Target, a RusA family crossover junction endodeoxyribonuclease from Phenylobacterium sp.: MIILPYPPSVNRNLRTVGGRPILSAPYRAWRTEAEAAIKAQGAQPIAGRYDLTIWATAPDKRRRDLDNLIKPISDALVRAGVVVDDSLMRALSIRWTEKIQPGGRVVLKVEESA

Starting antibody Fv: VH: EVQLVESGGGLVQPGGSLRLSCAASGFSSIYSFIHWVRQAPGKGLEWVGWILPAYDDTDYADSVKGRFTISADTSKNTAYLQMNSLRAEDTAVYYCARLNNYLDYWGQGTLVTVSS VL: DIQMTQSPSSLSASVGDRVTITCRASQDVMTLLAWYQQKPGKAPKLLIYSASRLQSGVPSRFSGSGSGTDFTLTISSLQPEDFATYYCQQDNSFVFTFGQGTKVEIK

Predicted structure:
């Protein structure tokens, strides 16, 4: 089980500079923090197909799209070496928790597929 | 080796207070949910609450909300259960357990008896 | 909260019997279900996680099945050390709930 800070908005993850897209500074900072948190928590690598479950605790009551969390979380798992490639994801479940908390958070289960 | 050891149980009168400790070893508790689960004599398991020390985040069962407080001291790798306004129905063995996807390691429990 | 209902509450069985215990969730919990064994005076011990996966060190006579709302723990050939109380537990949304327990007694 892996605990990460809540990702920044997907719509603000890219900026256009000189006609080319780049990652925003908040998104790069989150990505670095997420990789460090995964390594600190001692997550065991999975070589094959995997199932991903995500519980999200929203930072506030504003409207938010759950599916916007999937890409940053999946990228962090690949970059930290927990999974080889996100094409190996067999199943995905994502849901809100009943709690709202300043700053928010996400909790992940990453399990080898049966 | 992963271990959890509860302490601080004993006899207390109704309306009294008691603090339990859960000393963890063989893992760092800062990014682990630590749960408290209780079992009244001859009864089933009842979840009490959890703490996630990294964010000082807690949650409680309705039966204890407002009376019990879970805290942690990450420098001592220890979680605490502060129990206030104790009632006879709080009499139980209190376990702490680590969440690693599931409650994979449990302490041996400490008995709390609330009796006049 | 998600309620977990076990059946039966108790049973009597002989060594070598096949034992089946069921657990029903009031809501869909997918495969986020565990089974625990508890002997008198001892802490619970994890047997099965993710509905069907065997915890390390648990004998292969234990198996779990099910998804959604209906789950089963099976002991294929009951041994003397298997006389205990068994609990199911769900952890969907981190509001943890246990079934009321199933006591397996010697006949």
């Amino acid at each position: 089980m892996i605990i990460l800070p809540y990702p920044p908005s997907v719509n603000r993850n890219l900026r256009t500079v000189g006609g080319r897209p780049i990652l925003s500074a908040p998104y790069r900072a989150w990505r670095t923090e997420a990789e460090a948190a995964i390594k600190a928590q001692g997550a065991q690598p999975i070589a094959g197909r995997y199932d991903l479950t995500i519980w999200a605790t929203a930072p506030d009551k504003r409207r938010r799209d759950l599916d916007n969390l999937i890409k940053p979380i999946s990228d962090a798992l690949v970059r930290a070496g927990v999974v080889v490639d996100d094409s190996l994801m067999r199943a995905l479940s994502i849901r809100w928790t009943e709690k709202i908390q300043p700053g928010g958070r996400v909790v992940l289960k990453v399990e080898e597929s049966a | 080796e992963v271990q959890l050891v509860e302490s601080g149980g004993g006899l207390v009168q109704p309306g009294g207070s008691l603090r339990l400790s859960c000393a963890a070893s063989g893992f760092s508790s800062i990014y682990s949910f630590i749960h408290w689960v209780r079992q009244a004599p001859g009864k089933g398991l009842e979840w009490v609450g959890w703490i996630l020390p990294a964010y000082d985040d807690t949650d409680y069962a309705d039966s204890v909300k407002g009376r019990f407080t879970i805290s942690a001291d990450t420098s001592k790798n220890t979680a605490y259960l502060q129990m206030n306004s104790l009632r006879a129905e709080d009499t139980a063995v209190y376990y702490c357990a680590r969440l690693n996807n599931y409650l994979d390691y449990w302490g041996q429990g400490t008995l709390v008896t609330v009796s006049s | 909260d998600i309620q977990m209902t076990q059946s039966p509450s108790s049973l009597s069985a002989s060594v070598g019997d096949r034992v089946t215990i069921t657990c029903r969730a009031s809501q869909d919990v997918m495969t986020l279900l565990a089974w625990y064994q508890q002997k008198p005076g001892k802490a619970p011990k994890l047997l099965i996680y993710s509905a069907s996966r065997l915890q390390s060190g648990v004998p292969s006579r234990f198996s779990g099945s099910g998804s959604g709302t209906d789950f089963t723990l099976t002991i294929s050939s009951l041994q003397p050390e298997d006389f205990a109380t068994y609990y199911c537990q769900q952890d969907n949304s981190f509001v943890f709930t246990f079934g009321q327990g199933t006591k397996v007694e010697i006949k």

The site lay mainly on the target's strands, with adjoining loops and the edge of a helix. Below, H: and L: mark the antibody's heavy and light chains, each numbered sequentially, and unprefixed residues belong to the target. All structures and binding effects, however plausible, were computed rather than measured.

In the starting design, H:Phe33, H:Leu52, H:Tyr55, L:Leu32 and L:Phe94 covered a hydrophobic patch formed by Met1, Ile3, Trp55 and Val107. Charged residues surrounded it: Lys99 and Arg105 faced CDR-H2, Lys109 met CDR-H3 and L:Asp91, and Arg95 and Glu111 faced the light chain. Each variant was compared with the parent sequence, the best design up to that point.

H:D57L with H:N101E was expected to hurt binding severely. In CDR-H2, H:Asp57 had formed salt bridges with Lys99 and Arg105, which leucine cannot do. In CDR-H3, H:Asn101 had rested against Met1 and Lys109 and hydrogen-bonded to both. The variant could not be placed reliably on the target, and either substitution may have been responsible.

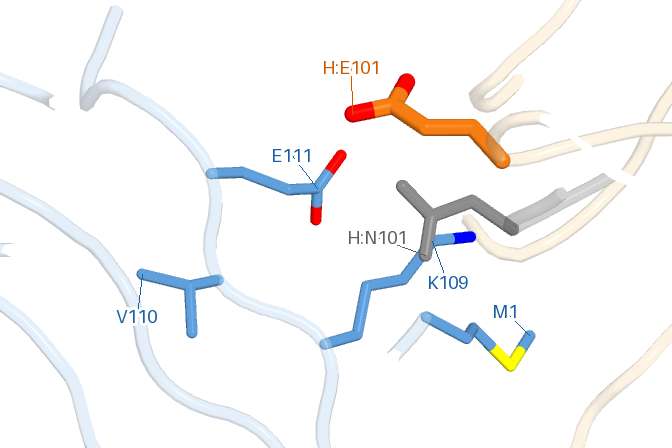
H:N101E beside Met1, Lys109, Val110 and Glu111, with the old side chain in gray, the new one in orange and target residues in blue. Each close-up shows one of several predicted models, with close polar atoms joined by dashes; only those that persist from model to model count as bonds in the text.

H:A54I, in CDR-H2, was expected to help. Neither alanine nor isoleucine touched the target consistently, so the contacts did not explain the gain, though the larger, branched side chain may have steadied the loop. The substitution entered the parent sequence.

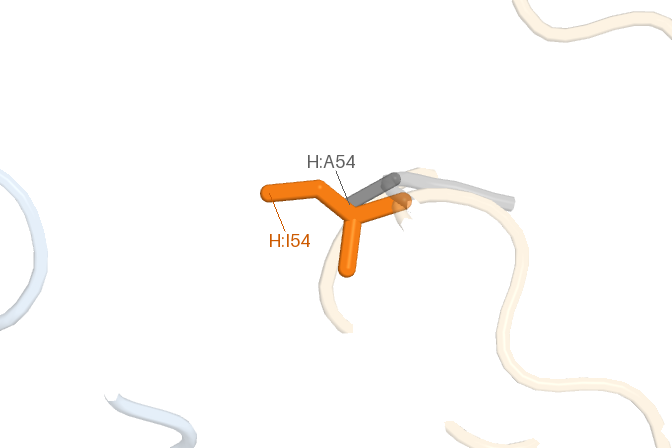
H:A54I, with no target residue near enough to be drawn.

Pairing H:I34T in CDR-H1 with H:L103F in CDR-H3 was expected to hurt badly. Neither original residue had a lasting target contact, yet the variant had no dependable binding mode. These positions probably support the loops from within, where added polarity or bulk could disturb the packing.

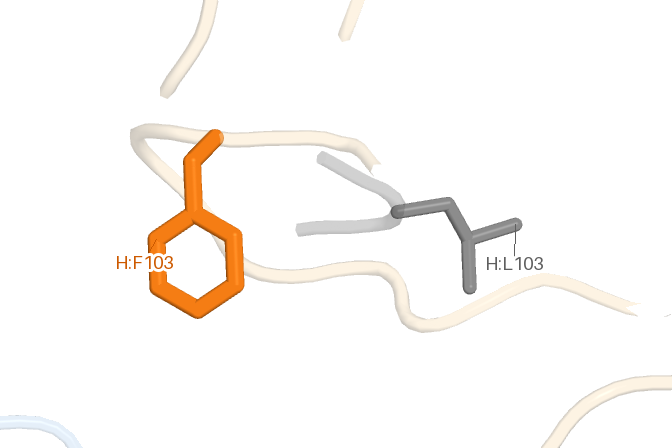
H:L103F, superimposed on the parent's pose, with no target residue in drawing range.

For H:Y55Q with L:S50Y, the expected harm was large. H:Tyr55 had lain against Ile3 and Arg105, with a backbone hydrogen bond to Gln101, while L:Ser50 in CDR-L2 had hydrogen-bonded to Glu111. No trustworthy complex emerged. Glutamine may have covered Ile3 poorly, or tyrosine may have crowded the space beside Glu111.

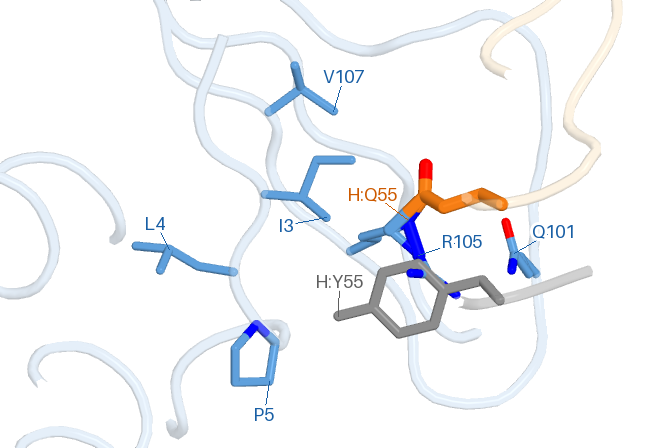
H:Y55Q among Ile3, Leu4, Pro5, Gln101, Arg105 and Val107.

H:N100H with H:N101S was expected to make little difference. Both asparagine and histidine at H:100 only grazed Met1. H:Ser101 gave up the asparagine's contacts with Met1 but kept its packing and backbone hydrogen bond with Lys109, suggesting that the Met1 contacts were dispensable here. The pair was not kept.

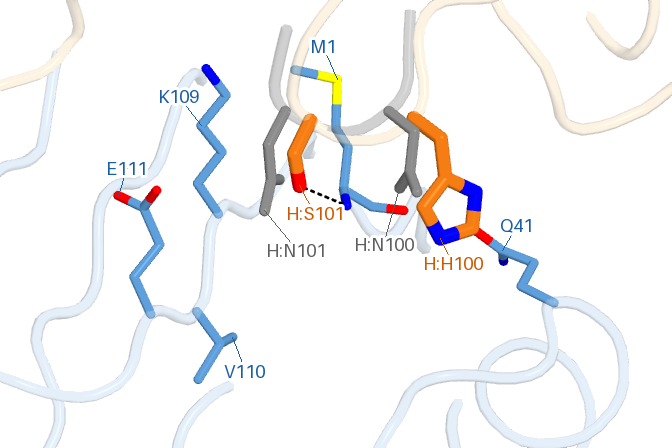
H:N101S and H:N100H near Met1, Gln41, Lys109, Val110 and Glu111.

Together, the CDR-L3 substitutions L:N92Y and L:V95R were expected to help. Position L:92 retained its backbone hydrogen bond to Trp55 and traded a hydrogen bond to Arg95 for packing against it, a role suited to an aromatic ring. L:Val95 had made no regular contact, and the arginine just reached the oppositely charged Glu98. Their contributions could not be separated, and both were carried forward.

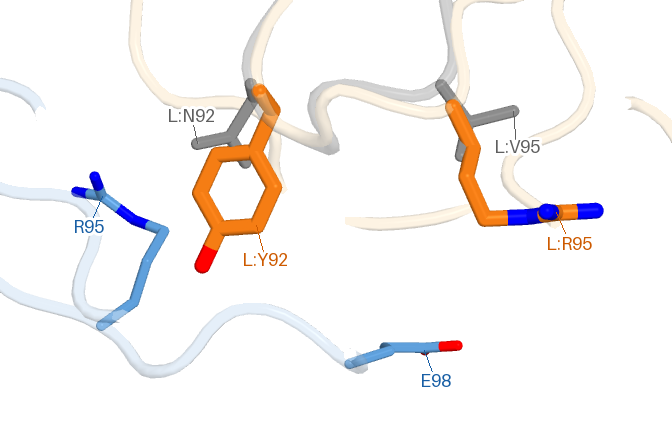
L:N92Y and L:V95R with Arg95 and Glu98.

The charge reversal L:R53E, in CDR-L2, was expected to hurt. The arginine had hydrogen-bonded to the backbone of Glu112, whereas the glutamate merely brushed Ala114, and H:Phe33 also lost its contact with Met1. An acid was probably a poor match for a stretch bearing Glu111 and Glu112.

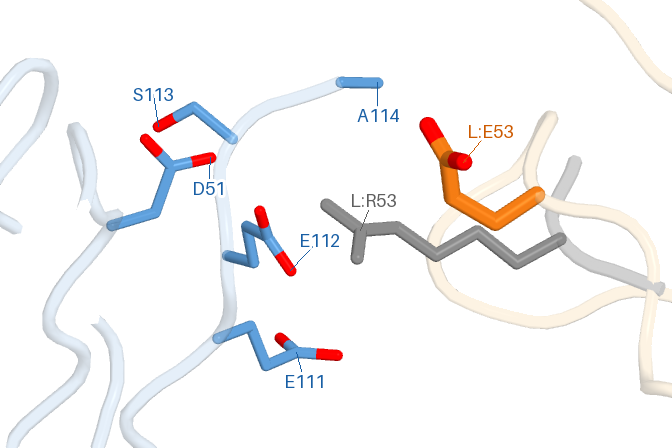
L:R53E near Asp51, Glu111, Glu112, Ser113 and Ala114.

H:D59A combined with H:Y102R was also expected to hurt. H:Asp59 in CDR-H2 had leaned on Lys99, which alanine hardly reached. H:Tyr102 in CDR-H3 had lightly touched Lys109 and Glu111, while arginine held no stable contact. H:Tyr55 gained a backbone hydrogen bond to Gln101, but removing an acid and adding a base near target lysines may have cost more.

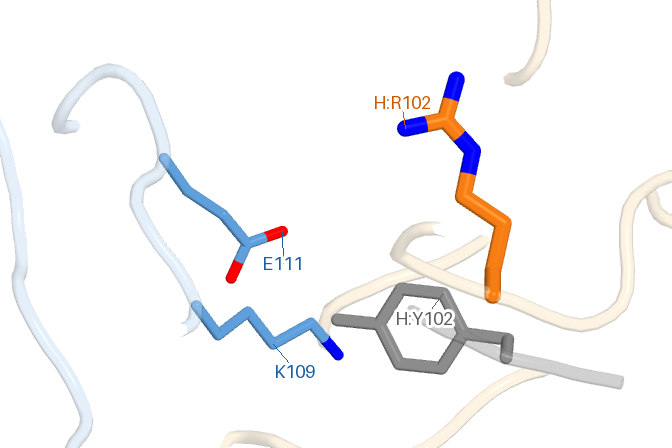
H:Y102R beside Lys109 and Glu111.

No real change was expected from H:T58Y with L:Y92L. Position H:58 bonded to Lys99 through its backbone, which tyrosine did equally well. L:Leu92 preserved both the backbone bond to Trp55 and the packing on Arg95, so a ring did not appear essential there. H:Tyr55 added a hydrogen bond to the Leu4 backbone and L:Leu32 reached Lys109, without net benefit. The parent sequence stayed as it was.

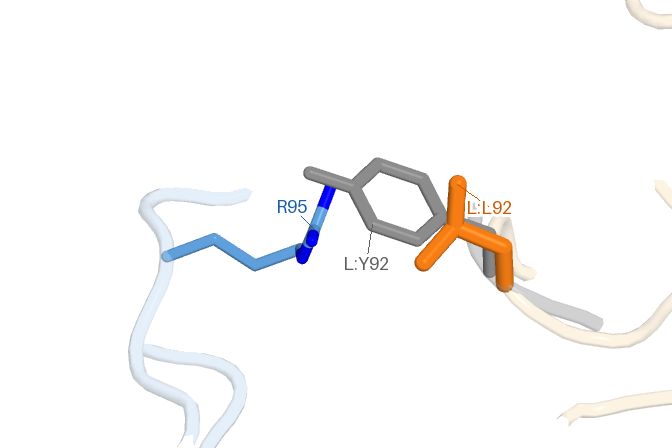
L:Y92L next to Arg95.

H:F33W with H:N101K was expected to hurt binding. In CDR-H1, H:Phe33 had contacted both Met1 and Val107, but tryptophan kept only Val107. H:Lys101 retained the backbone bond to Lys109 and gained a hydrogen bond to the Val110 backbone, while losing the bond to Met1 and the packing on Lys109. A poorer fit of the larger ring, or a positive charge beside Lys109, could account for the result.

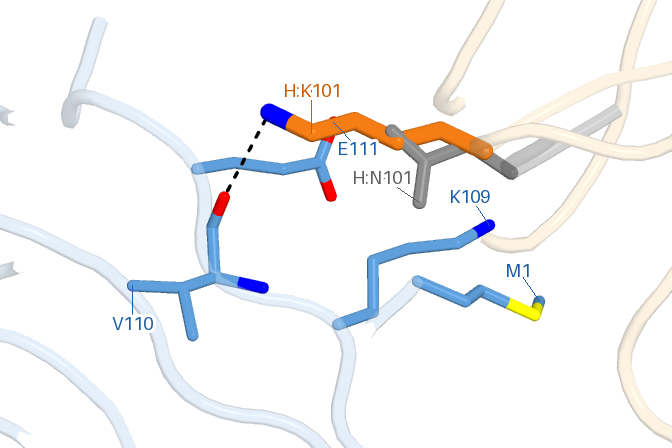
H:N101K with Met1, Lys109, Val110 and Glu111.

The combination of H:D57H and H:N100H was expected to help. H:His57 gave up the aspartate's salt bridges to Lys99 and Arg105 but nestled against Gln101, Gly104 and Arg105, hydrogen-bonding to Arg105 and the Pro102 backbone. H:Asp59 now formed a salt bridge with Lys99, and H:Thr58 added a backbone bond to Gln101. Position H:100 still only skimmed Met1. Both histidines joined the parent sequence.

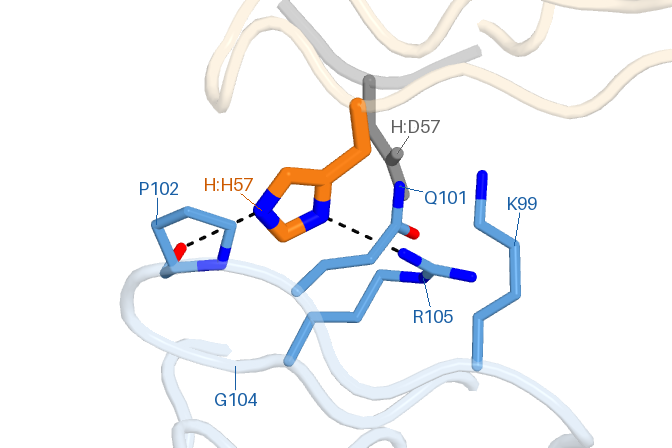
H:D57H among Lys99, Gln101, Pro102, Gly104 and Arg105.

H:S28N with H:N101G was expected to hurt considerably. H:Ser28 in CDR-H1 had no persistent contact, whereas H:Asn101 had packed against Lys109. The variant lacked a credible pose. Since serine had been tolerated at H:101, glycine may have left too little side chain or loosened CDR-H3, although H:S28N could also have contributed.

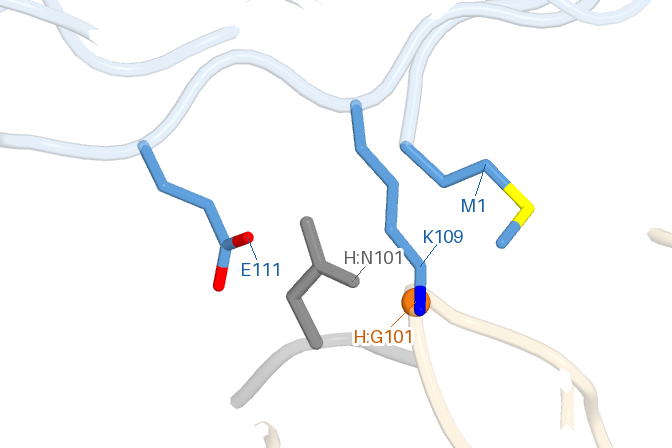
H:N101G, overlaid on the parent's pose, near Met1, Lys109 and Glu111.

On its own, the reversion H:H57D was expected to hurt. The salt bridges from H:57 to Lys99 and Arg105 returned, but the contacts with Gln101, Pro102 and Gly104 disappeared. So did the links from H:Thr58 to Gln101, H:Asp59 to Lys99 and H:Phe33 to Met1. H:Leu52 picked up Arg105, and L:Arg53 paired with Asp51 while approaching the like-charged Arg90. This variant isolated the value of H:His57, whose compact polar ring apparently suited the loop better than a negative charge did.

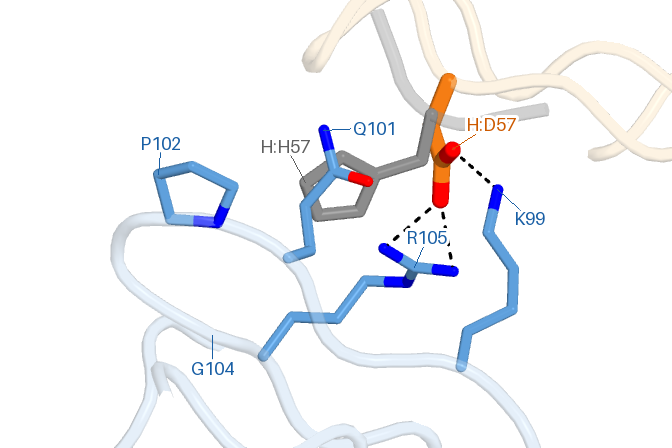
H:H57D facing Lys99, Gln101, Pro102, Gly104 and Arg105.

H:H100D with L:M30E was expected to do substantial harm. H:His100 had been marginally in contact with Met1, and L:Met30 in CDR-L1 had packed against Ser93. No convincing arrangement was found for the variant. Either new acid may have been partly buried without a partner, despite the basic residues around the site.

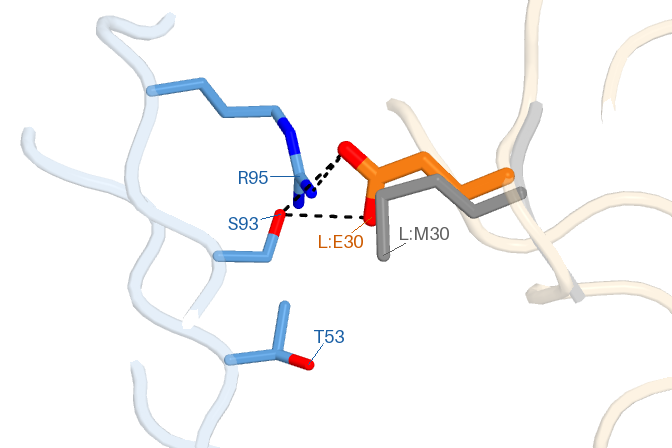
L:M30E near Thr53, Ser93 and Arg95.

L:L32V, in CDR-L1, was expected to be roughly neutral. Valine packed against Trp55 as leucine had, and L:Tyr92 gained a hydrogen bond to Arg95. Either aliphatic side chain seemed sufficient to meet the indole ring, and the parent sequence kept leucine.

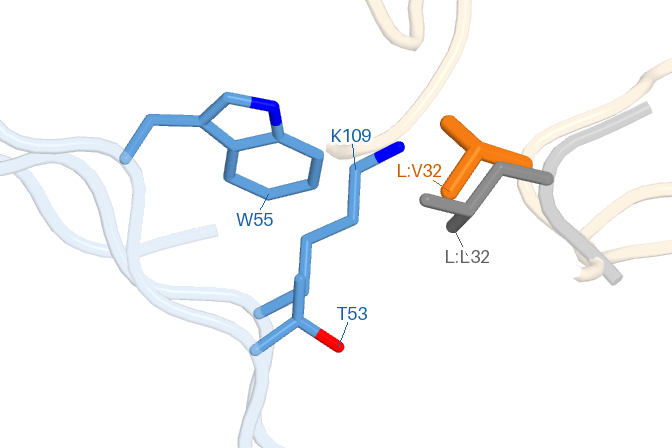
L:L32V with Thr53, Trp55 and Lys109.

Changing CDR-H1 by H:Y31F and H:F33I was expected to hurt greatly. H:Tyr31 had rested on the helix at Ala37 and Gln41, and H:Phe33 had spanned Met1, Ile3 and Val107. The variant's position on the target was left uncertain. Isoleucine may have been too small to bridge that patch, though loss of the tyrosine hydroxyl could also have mattered.

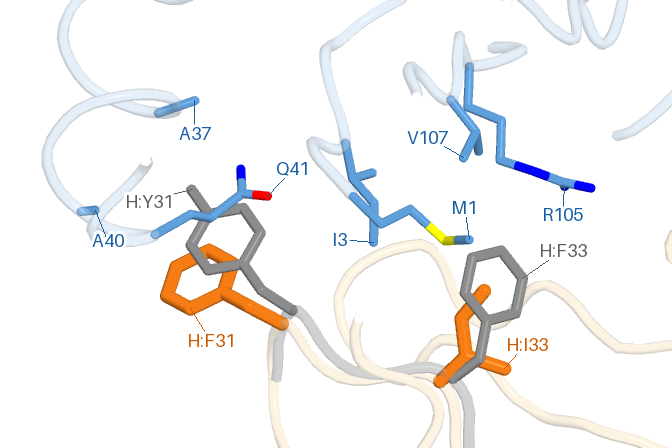
H:Y31F and H:F33I, placed on the parent's pose, with Met1, Ile3, Ala37, Ala40, Gln41, Arg105 and Val107.

The best design overall carried H:A54I, H:D57H, H:N100H, L:N92Y and L:V95R. It was predicted to bind far better than the starting design, with moderate confidence in the modelled interface.

Final Fv: VH: EVQLVESGGGLVQPGGSLRLSCAASGFSSIYSFIHWVRQAPGKGLEWVGWILPIYDHTDYADSVKGRFTISADTSKNTAYLQMNSLRAEDTAVYYCARLHNYLDYWGQGTLVTVSS VL: DIQMTQSPSSLSASVGDRVTITCRASQDVMTLLAWYQQKPGKAPKLLIYSASRLQSGVPSRFSGSGSGTDFTLTISSLQPEDFATYYCQQDYSFRFTFGQGTKVEIK

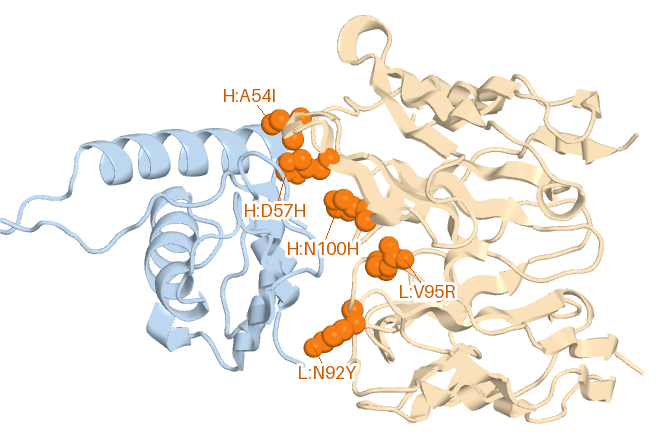
The final complex, with the target in pale blue, the antibody in pale orange and side chains that differ from the start as orange spheres.

The predictions favored a hydrophobic center, with H:Phe33, H:Leu52 and L:Phe94 covering Met1, Ile3, Val107 and Trp55, and leucine or valine at L:32. Around it, the best design kept H:Tyr31 on the helix, H:Tyr55 against Arg105, L:Met30 against Ser93 and the small L:Ser50 bonded to Glu111. Single substitutions supported histidine over aspartate at H:57, arginine over glutamate at L:53 and isoleucine over alanine at H:54. Paired ones suggested a small polar residue at H:101, against Lys109, and tyrosine or leucine at L:92, against Arg95.

Acids fitted where they had a definite partner, as H:Asp59 did with Lys99 and L:Asp91 with Lys109. The predictions argued against adding them simply because the target had basic residues nearby. Resizing H:Phe33, putting glycine or a charge at H:101, and altering the supporting residues H:Ile34 and H:Leu103 also looked best avoided, although each was seen only alongside a second substitution.